The target is a DUF1653 domain-containing protein from Faecalibaculum rodentium.

Target sequence: MSCIGFDTLHIGGQYRHFKGDVYTVIGAANDVDDMNSPLVVYMDASGILWARRLSDFMSEVDREKYPDADQDTRFKYIGERVEAV

Starting nanobody, numbered sequentially along the chain: QVQLVESGGGSVQAGGSLRLSCAASGKTSGVYYVGWFRQAPGKEREGVAALFIVLIRPYYADSVKGRFTVSLDNAKNTVYLQMNSLKPEDTALYYCAASTSASPGSLSPGEYDYWGQGTQVTVSA

Here is the predicted structure of the unmutated complex.
Amino acid sequence: MSCIGFDTLHIGGQYRHFKGDVYTVIGAANDVDDMNSPLVVYMDASGILWARRLSDFMSEVDREKYPDADQDTRFKYIGERVEAV
Amino acid sequence: QVQLVESGGGSVQAGGSLRLSCAASGKTSGVYYVGWFRQAPGKEREGVAALFIVLIRPYYADSVKGRFTVSLDNAKNTVYLQMNSLKPEDTALYYCAASTSASPGSLSPGEYDYWGQGTQVTVSA
Repeated sequence: MSCIGFDTLHIGGQYRHFKGDVYTVIGAANDVDDMNSPLVVYMDASGILWARRLSDFMSEVDREKYPDADQDTRFKYIGERVEAV
Repeated sequence: QVQLVESGGGSVQAGGSLRLSCAASGKTSGVYYVGWFRQAPGKEREGVAALFIVLIRPYYADSVKGRFTVSLDNAKNTVYLQMNSLKPEDTALYYCAASTSASPGSLSPGEYDYWGQGTQVTVSA
């Protein structure tokens, strides 16, 4: 299929890492030392924040290392976060 | 690998509005910017507006801020340029362009890899 749209980051959305864990994207951050390479800030289930280069966050799974991954992207959007307790 | 086709140009009186469309086909993944550029006869091509696609963050040249709005309709693979309060000095051939680089030079034409054919906008006094 060639009807895939532009890649956008869903701020506030839930993403599944290809190894199974689910994260919530909190936002994007500028790197004042490298304005060409912003970061994605995301939160794990324990409430810990993580940062990763946006290009890396949006990238595909290394199929040579992980040939059996159930998704093509390292992080897959799976919907908006439901307000939790 | 992405193809871009502009439409929506035409003639309008000063103070009027036009909406330009940039329809994308082919490989749209990996595109970081879609930008709008314009060129009037005898002048260099200049950046007008750009959209950082991944974050849906717009950028505008000072000469168009408050009058032009860039937006994305991802269901249609289309980026729009809404032009309001048009002036005769907005008359130009308008191009859309795409970049696969996340460069901070979002309004610099040299940062763009893929270009459409252009659509003419003419604003009469």

Nothing here rests on measurement; all structures and effects on binding are predicted.

## Variant 1: positions 32, 53 and 55

With arginine in place of the binder's Tyr32, leucine in place of Ile53 and valine in place of Leu55, predicted binding worsens relative to the parent, the best design so far. Arg32, in CDR1, trades contact with target Leu54 for a salt bridge to target Asp7. In CDR2, Leu53 still meets target Phe6, but the shorter Val55 keeps only Leu9 of its target partners Leu9, Ala28 and Leu54. Binder Val54 also loses target Met58. The salt bridge probably cannot repay this lost hydrophobic contact.

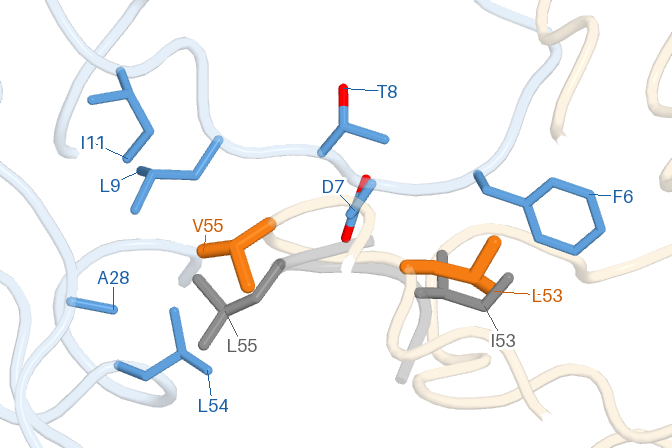
Valine in place of Leu55 and leucine in place of Ile53 near target Phe6, Leu9, Ala28 and Leu54, with old side chains gray, new ones orange and target residues blue. Only one of the repeated predictions is pictured each time, with dashes for its possible hydrogen bonds; the description keeps to bonds found in a majority of the models.

## Variant 2: position 55

With glycine in place of the binder's Leu55, modelled binding trails that of the parent. The complex cannot be placed reliably, so the new contacts are unknown. Glycine has no side chain to offer target Leu9, Ala28 and Leu54, which suggests that this nonpolar patch needs filling.

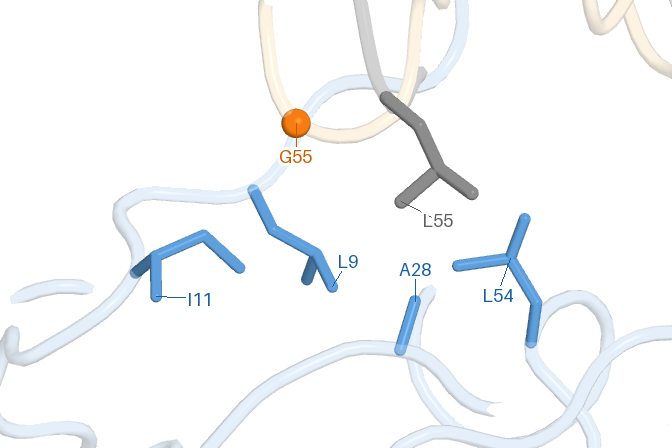
Glycine in place of Leu55, with target Leu9, Ala28 and Leu54.

## Variant 3: positions 53 and 55

The next variant has proline in place of the binder's Ile53 and serine in place of Leu55, and the predicted verdict is an impaired binder. Its position on the target is uncertain. Proline may distort CDR2 where isoleucine met target Phe6, and a small polar serine is a poor match for the leucine's hydrophobic surroundings.

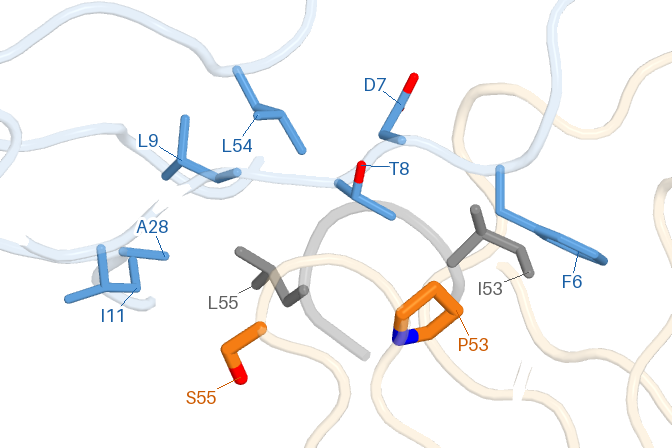
Proline in place of Ile53 and serine in place of Leu55, with target Phe6, Leu9, Ala28 and Leu54.

## Variant 4: position 54

Tryptophan in place of the binder's Val54 is predicted to leave binding about the same, and the parent is kept. The backbone hydrogen bond to target Leu9 survives, as does contact with the target's helical Leu54 and Met58. The large ring adds target Asp7 and Ser55 but gives up packing against Leu9. There appears to be room for bulk here, but little reward.

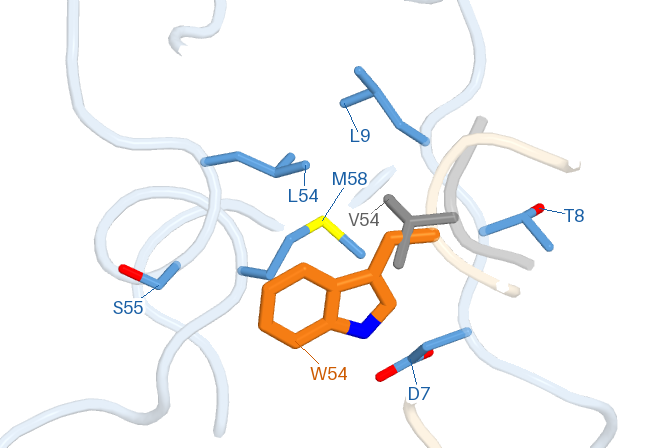
Tryptophan in place of Val54, with target Asp7, Leu9, Leu54, Ser55 and Met58.

## Variant 5: positions 28, 30 and 56

This variant carries leucine in place of the binder's Thr28, tyrosine in place of Gly30 and asparagine in place of Ile56; computed affinity falls below the parent's. Leu28 lies against target Gly5 and Phe6 but lacks the hydroxyl for threonine's hydrogen bonds to the backbone of target Ile4 and Gly5. Asn56 lets go of target Thr8, and framework Asn74 loses target Gly5. Tyr30 gains a hydrogen bond to target Glu60, apparently too little to compensate.

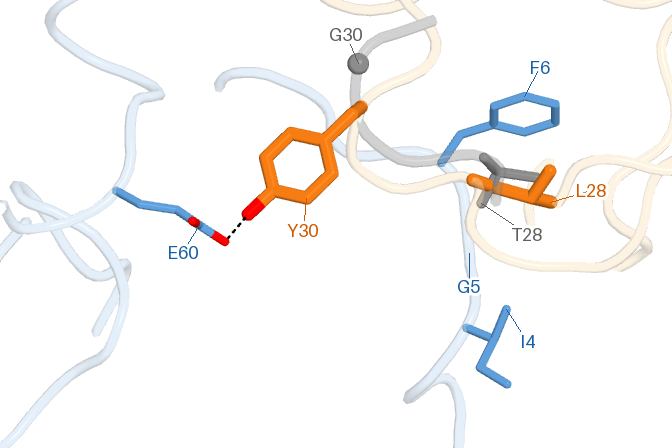
Leucine in place of Thr28 and tyrosine in place of Gly30, with target Ile4, Gly5, Phe6 and Glu60.

## Variant 6: position 55

When the swap is tyrosine in place of the binder's Leu55, predicted binding worsens. No dependable binding geometry emerges. Since glycine also fares poorly, the patch formed by target Leu9, Ala28 and Leu54 seems to require a particular size and shape, which a rigid ring with a hydroxyl may not supply.

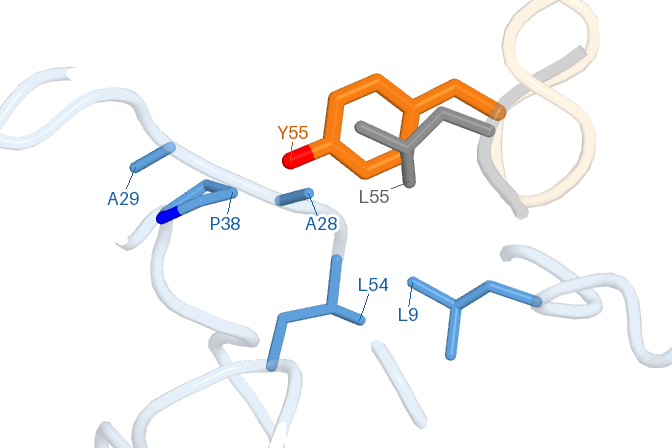
Tyrosine in place of Leu55, with target Leu9, Ala28, Pro38 and Leu54.

## Variant 7: positions 54 and 55

With proline in place of the binder's Val54 and glycine in place of Leu55, expected binding falls short of the parent's. The arrangement of the complex is again doubtful. Glycine alone already has this effect, so the variant says little about proline.

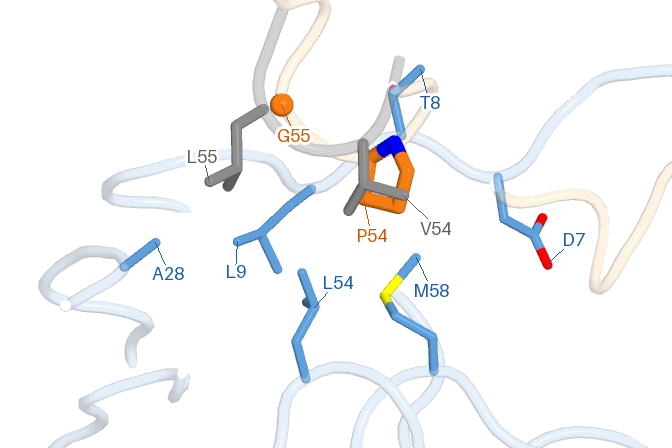
Proline in place of Val54 and glycine in place of Leu55, with target Leu9, Ala28, Leu54 and Met58.

## Variant 8: positions 100 and 104

In CDR3, lysine in place of the binder's Thr100 and alanine in place of Pro104 yield a binder predicted to be improved, which becomes the parent. Neither new residue touches the target consistently, and the proline's contact with target Asn36 disappears. The contacts do not explain the gain, and neither swap can be credited alone.

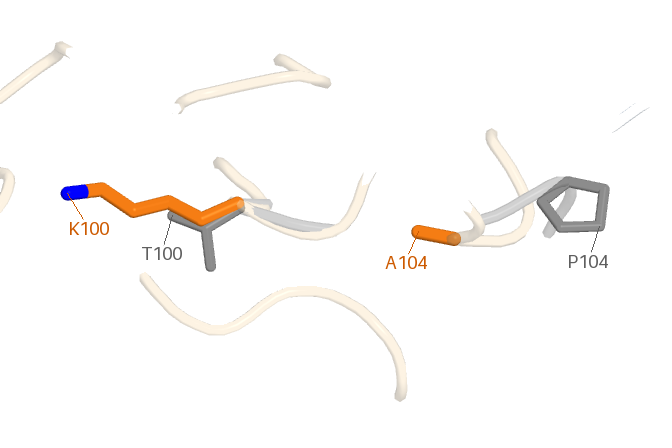
Alanine in place of Pro104 and lysine in place of Thr100, with the old binder laid onto the new pose and no target residue near enough to draw.

## Variant 9: positions 32 and 103

Threonine in place of the binder's Tyr32, together with threonine in place of Ser103, is predicted to weaken binding. In the parent, Tyr32 rests on target Leu54 and Ser55, which the short threonine no longer reaches. Binder position 103 only grazes target Asn36 with either residue, although Ala104 now meets that asparagine. Lost contact with the target helix is the likelier cause.

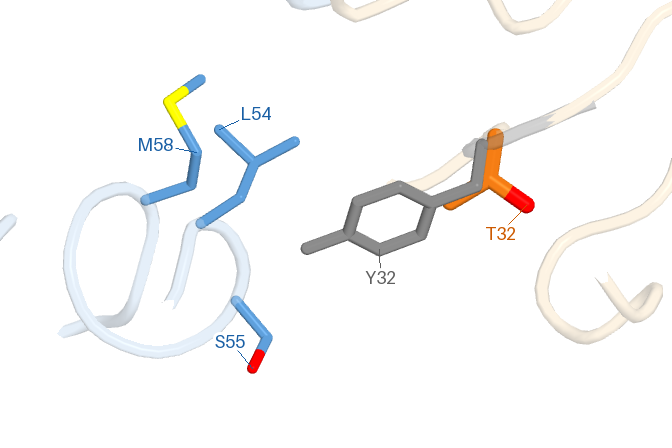
Threonine in place of Tyr32, with target Leu54, Ser55 and Met58.

## Variant 10: position 54

This variant has proline in place of the binder's Val54 as its only swap; computed affinity rises, and it becomes the parent. Proline keeps the backbone hydrogen bond to target Leu9 and the contacts with target Leu54 and Met58, while losing packing against Leu9. Having no amide hydrogen, it must make that bond through its carbonyl. No added contact accounts for the gain, but the ring may hold CDR2 in a shape suited to binding.

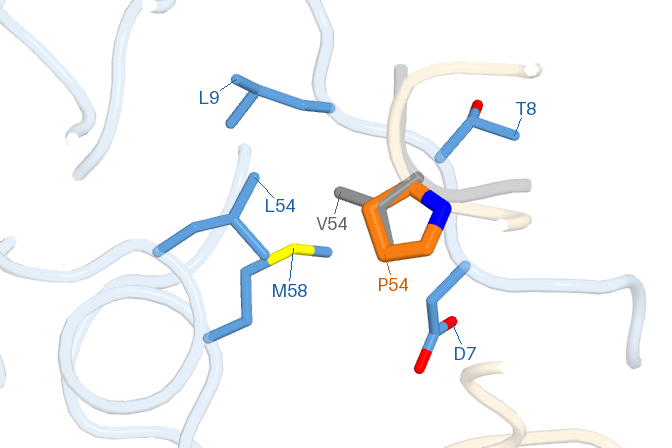
Proline in place of Val54, with target Leu9, Leu54 and Met58.

## Variant 11: positions 54 and 56

With arginine in place of the binder's Pro54 and proline in place of Ile56, predicted binding worsens. Arg54 preserves the proline's contacts and adds a hydrogen bond to the backbone of target Asp7, while framework Asn77 reaches target Phe6. However, Pro56 leaves target Thr8, binder Leu55 loses target Leu9 and Ala28, and binder Gly30 loses its backbone hydrogen bond to Asp7. Moving the proline may reshape CDR2 and unseat the leucine.

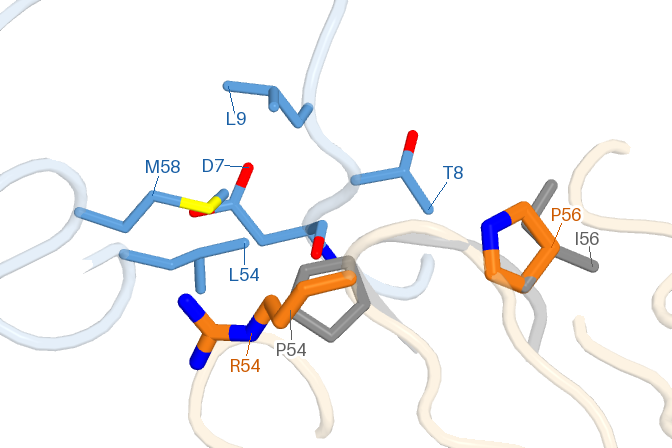
Arginine in place of Pro54 and proline in place of Ile56, with target Asp7, Thr8, Leu9, Leu54 and Met58.

## Variant 12: positions 32, 54 and 57

With phenylalanine in place of the binder's Tyr32, valine in place of Pro54 and lysine in place of Arg57, modelled binding trails the parent's by a wide margin. Phe32 keeps target Ser55 and adds Met58, Val54 regains packing against target Leu9, and Lys57 loses only a glancing contact with target Asn30. Giving up the proline probably contributes, but these contacts do not explain so large a drop.

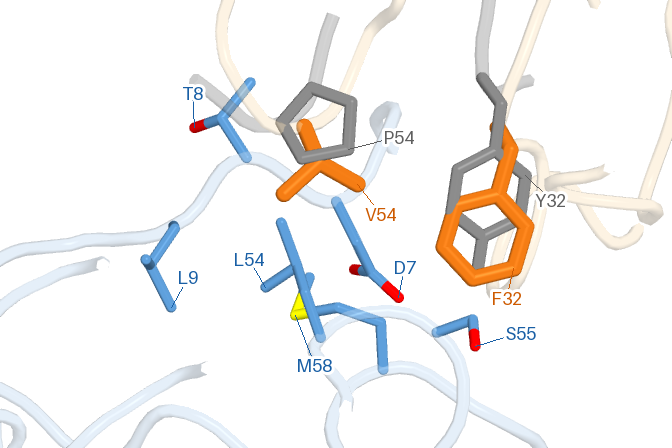
Valine in place of Pro54 and phenylalanine in place of Tyr32, with target Leu9, Leu54, Ser55 and Met58.

## Variant 13: positions 30, 32 and 55

Next come arginine in place of the binder's Gly30, leucine in place of Tyr32 and isoleucine in place of Leu55, and the predicted verdict is a poorer binder. Arg30 forms a salt bridge with target Glu60 and touches Thr73, but the glycine's backbone hydrogen bond to target Asp7 is gone. Leu32 retains target Ser55, and framework Val79 gains target Phe6. Ile55, branched nearer the backbone than leucine, exchanges target Ala28 for Pro38. The changes at positions 30 and 55 could each be responsible.

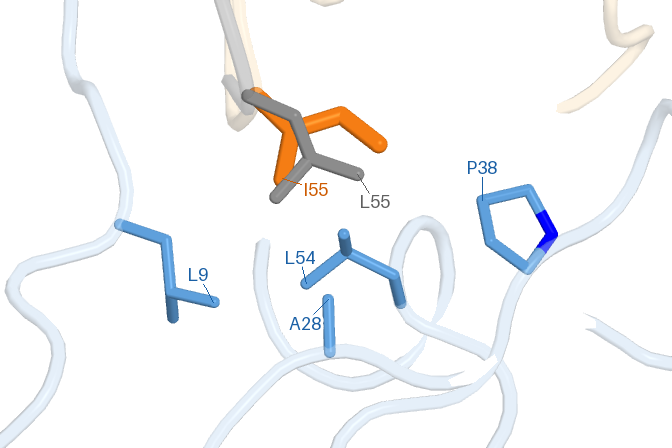
Isoleucine in place of Leu55, with target Leu9, Ala28, Pro38 and Leu54.

## Variant 14: positions 32, 56 and 105

Leucine in place of the binder's Tyr32, leucine in place of Ile56 and aspartate in place of Gly105 are together predicted to strengthen binding, and all three pass into the new parent. Leu32 and Leu56 maintain the contacts with target Ser55 and Thr8, respectively, while Asp105 has no lasting target partner. The additions lie elsewhere: binder Arg57 hydrogen-bonds to the backbone of target Met35, and binder Lys100 packs against target Glu60 and forms a salt bridge with it. The swaps may help indirectly, by settling the loops so that these long basic side chains find partners.

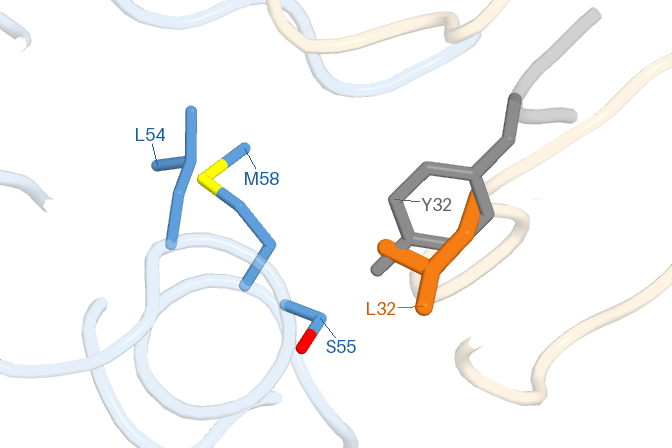
Leucine in place of Tyr32, with target Leu54, Ser55 and Met58.

## Variant 15: positions 30, 57 and 59

This variant carries phenylalanine in place of the binder's Gly30, phenylalanine in place of Arg57 and histidine in place of Tyr59; computed affinity drops far below the parent's. Phe30 spreads across target Ser59, Glu60, Asp72 and Thr73 but forfeits the backbone bond to target Asp7. Phe57 cannot reproduce arginine's hydrogen bonds to target Asn30 and Met35. Binder His59, Tyr33 and Ser106 engage target Asn36, while packing is lost between binder Pro54, Asn74 and Lys100 and target Leu54, Gly5 and Glu60, respectively. The new peripheral contacts seem a poor exchange for established ones.

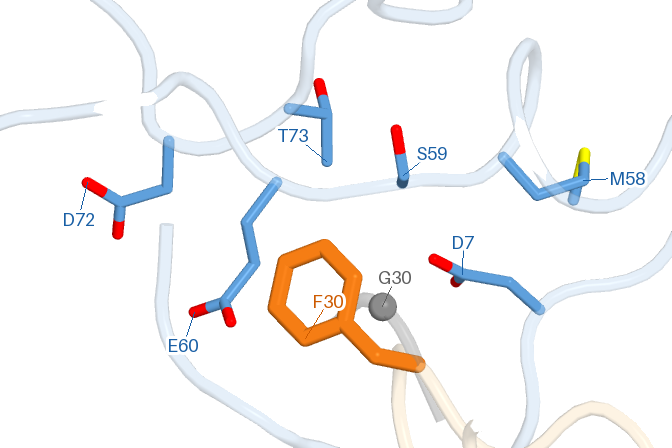
Phenylalanine in place of Gly30, with target Asp7, Ser59, Glu60, Asp72 and Thr73.

## Variant 16: position 99

With leucine in place of the binder's Ser99, predicted binding roughly holds, and the parent stays. Neither side chain at this CDR3 position engages the target steadily, which probably explains the indifference. Binder Leu32 gains contact with target Met58 without evident benefit.

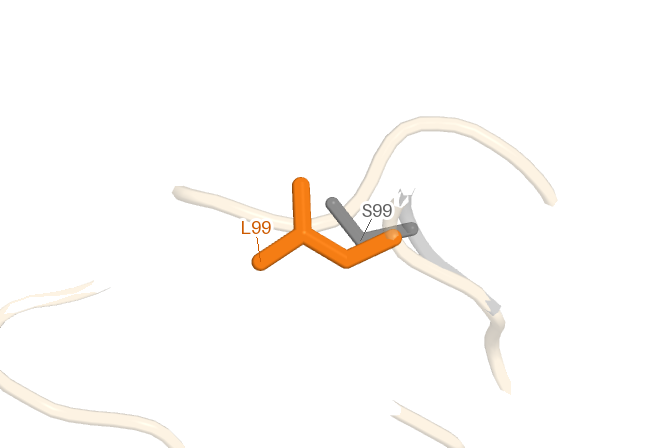
Leucine in place of Ser99, with no target residue near enough to draw.

## Variant 17: positions 30 and 54

With serine in place of the binder's Gly30 and alanine in place of Pro54, modelled binding trails that of the parent. Ser30 hydrogen-bonds to target Glu60 instead of Asp7. Binder Lys100 loses its packing against Glu60 and Asn74 loses target Gly5, although Leu32 gains target Met58. Ala54 reproduces the proline's contacts, so any cost there may come from a looser backbone.

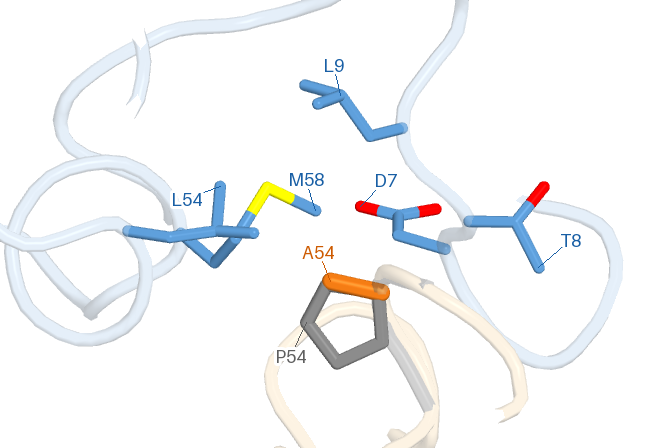
Alanine in place of Pro54, with target Leu9, Leu54 and Met58.

## The resulting design

The best design overall is variant 14, which differs from the start by Leu32, Pro54, Leu56, Lys100, Ala104 and Asp105. It is predicted to bind far better than the starting nanobody, with a confidently modelled interface.

Its sequence is: QVQLVESGGGSVQAGGSLRLSCAASGKTSGVLYVGWFRQAPGKEREGVAALFIPLLRPYYADSVKGRFTVSLDNAKNTVYLQMNSLKPEDTALYYCAASKSASADSLSPGEYDYWGQGTQVTVSA

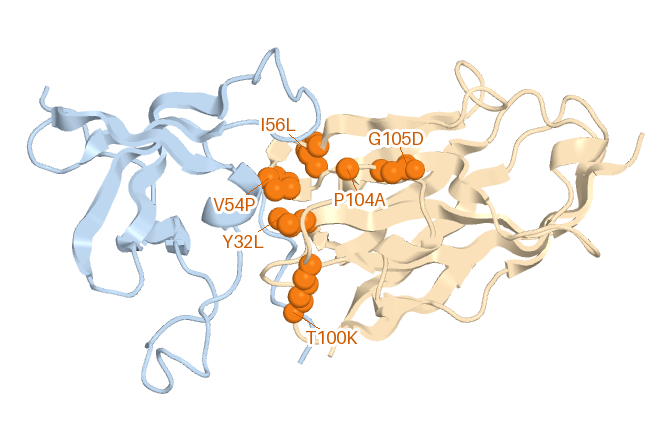
The final complex, with the target pale blue, the binder pale orange and side chains that differ from the start as orange spheres.

The predictions favor a binder that encloses the target's loop residue Phe6, here with Ala24, Thr28, Val31, Val34, Ile53, Leu72 and Asn74. This mostly nonpolar cradle is edged by hydrogen bonds from binder Thr28 and Asn74 to the target backbone. A second hydrophobic area, around target Leu9, Ala28, Pro38 and Leu54, receives binder Phe52 and Leu55. Leucine is preferred at position 55: glycine and tyrosine each lower predicted binding, as do combinations containing valine, serine or isoleucine. Beside it, proline is favored at position 54, bonded to the backbone of target Leu9.

Around this core, the predictions favor a binder side chain at position 32 long enough to reach target Ser55, an aliphatic one at 56 against target Thr8, arginine at 57 for target Asn30 and Met35, and lysine at 100 for target Glu60. Binder Gly30 seems best retained, since every replacement reaches toward Glu60 and accompanies weaker predicted binding, though none is tested alone. The main thing to avoid is buying new contacts at the rim at the expense of hydrophobic packing and backbone hydrogen bonds.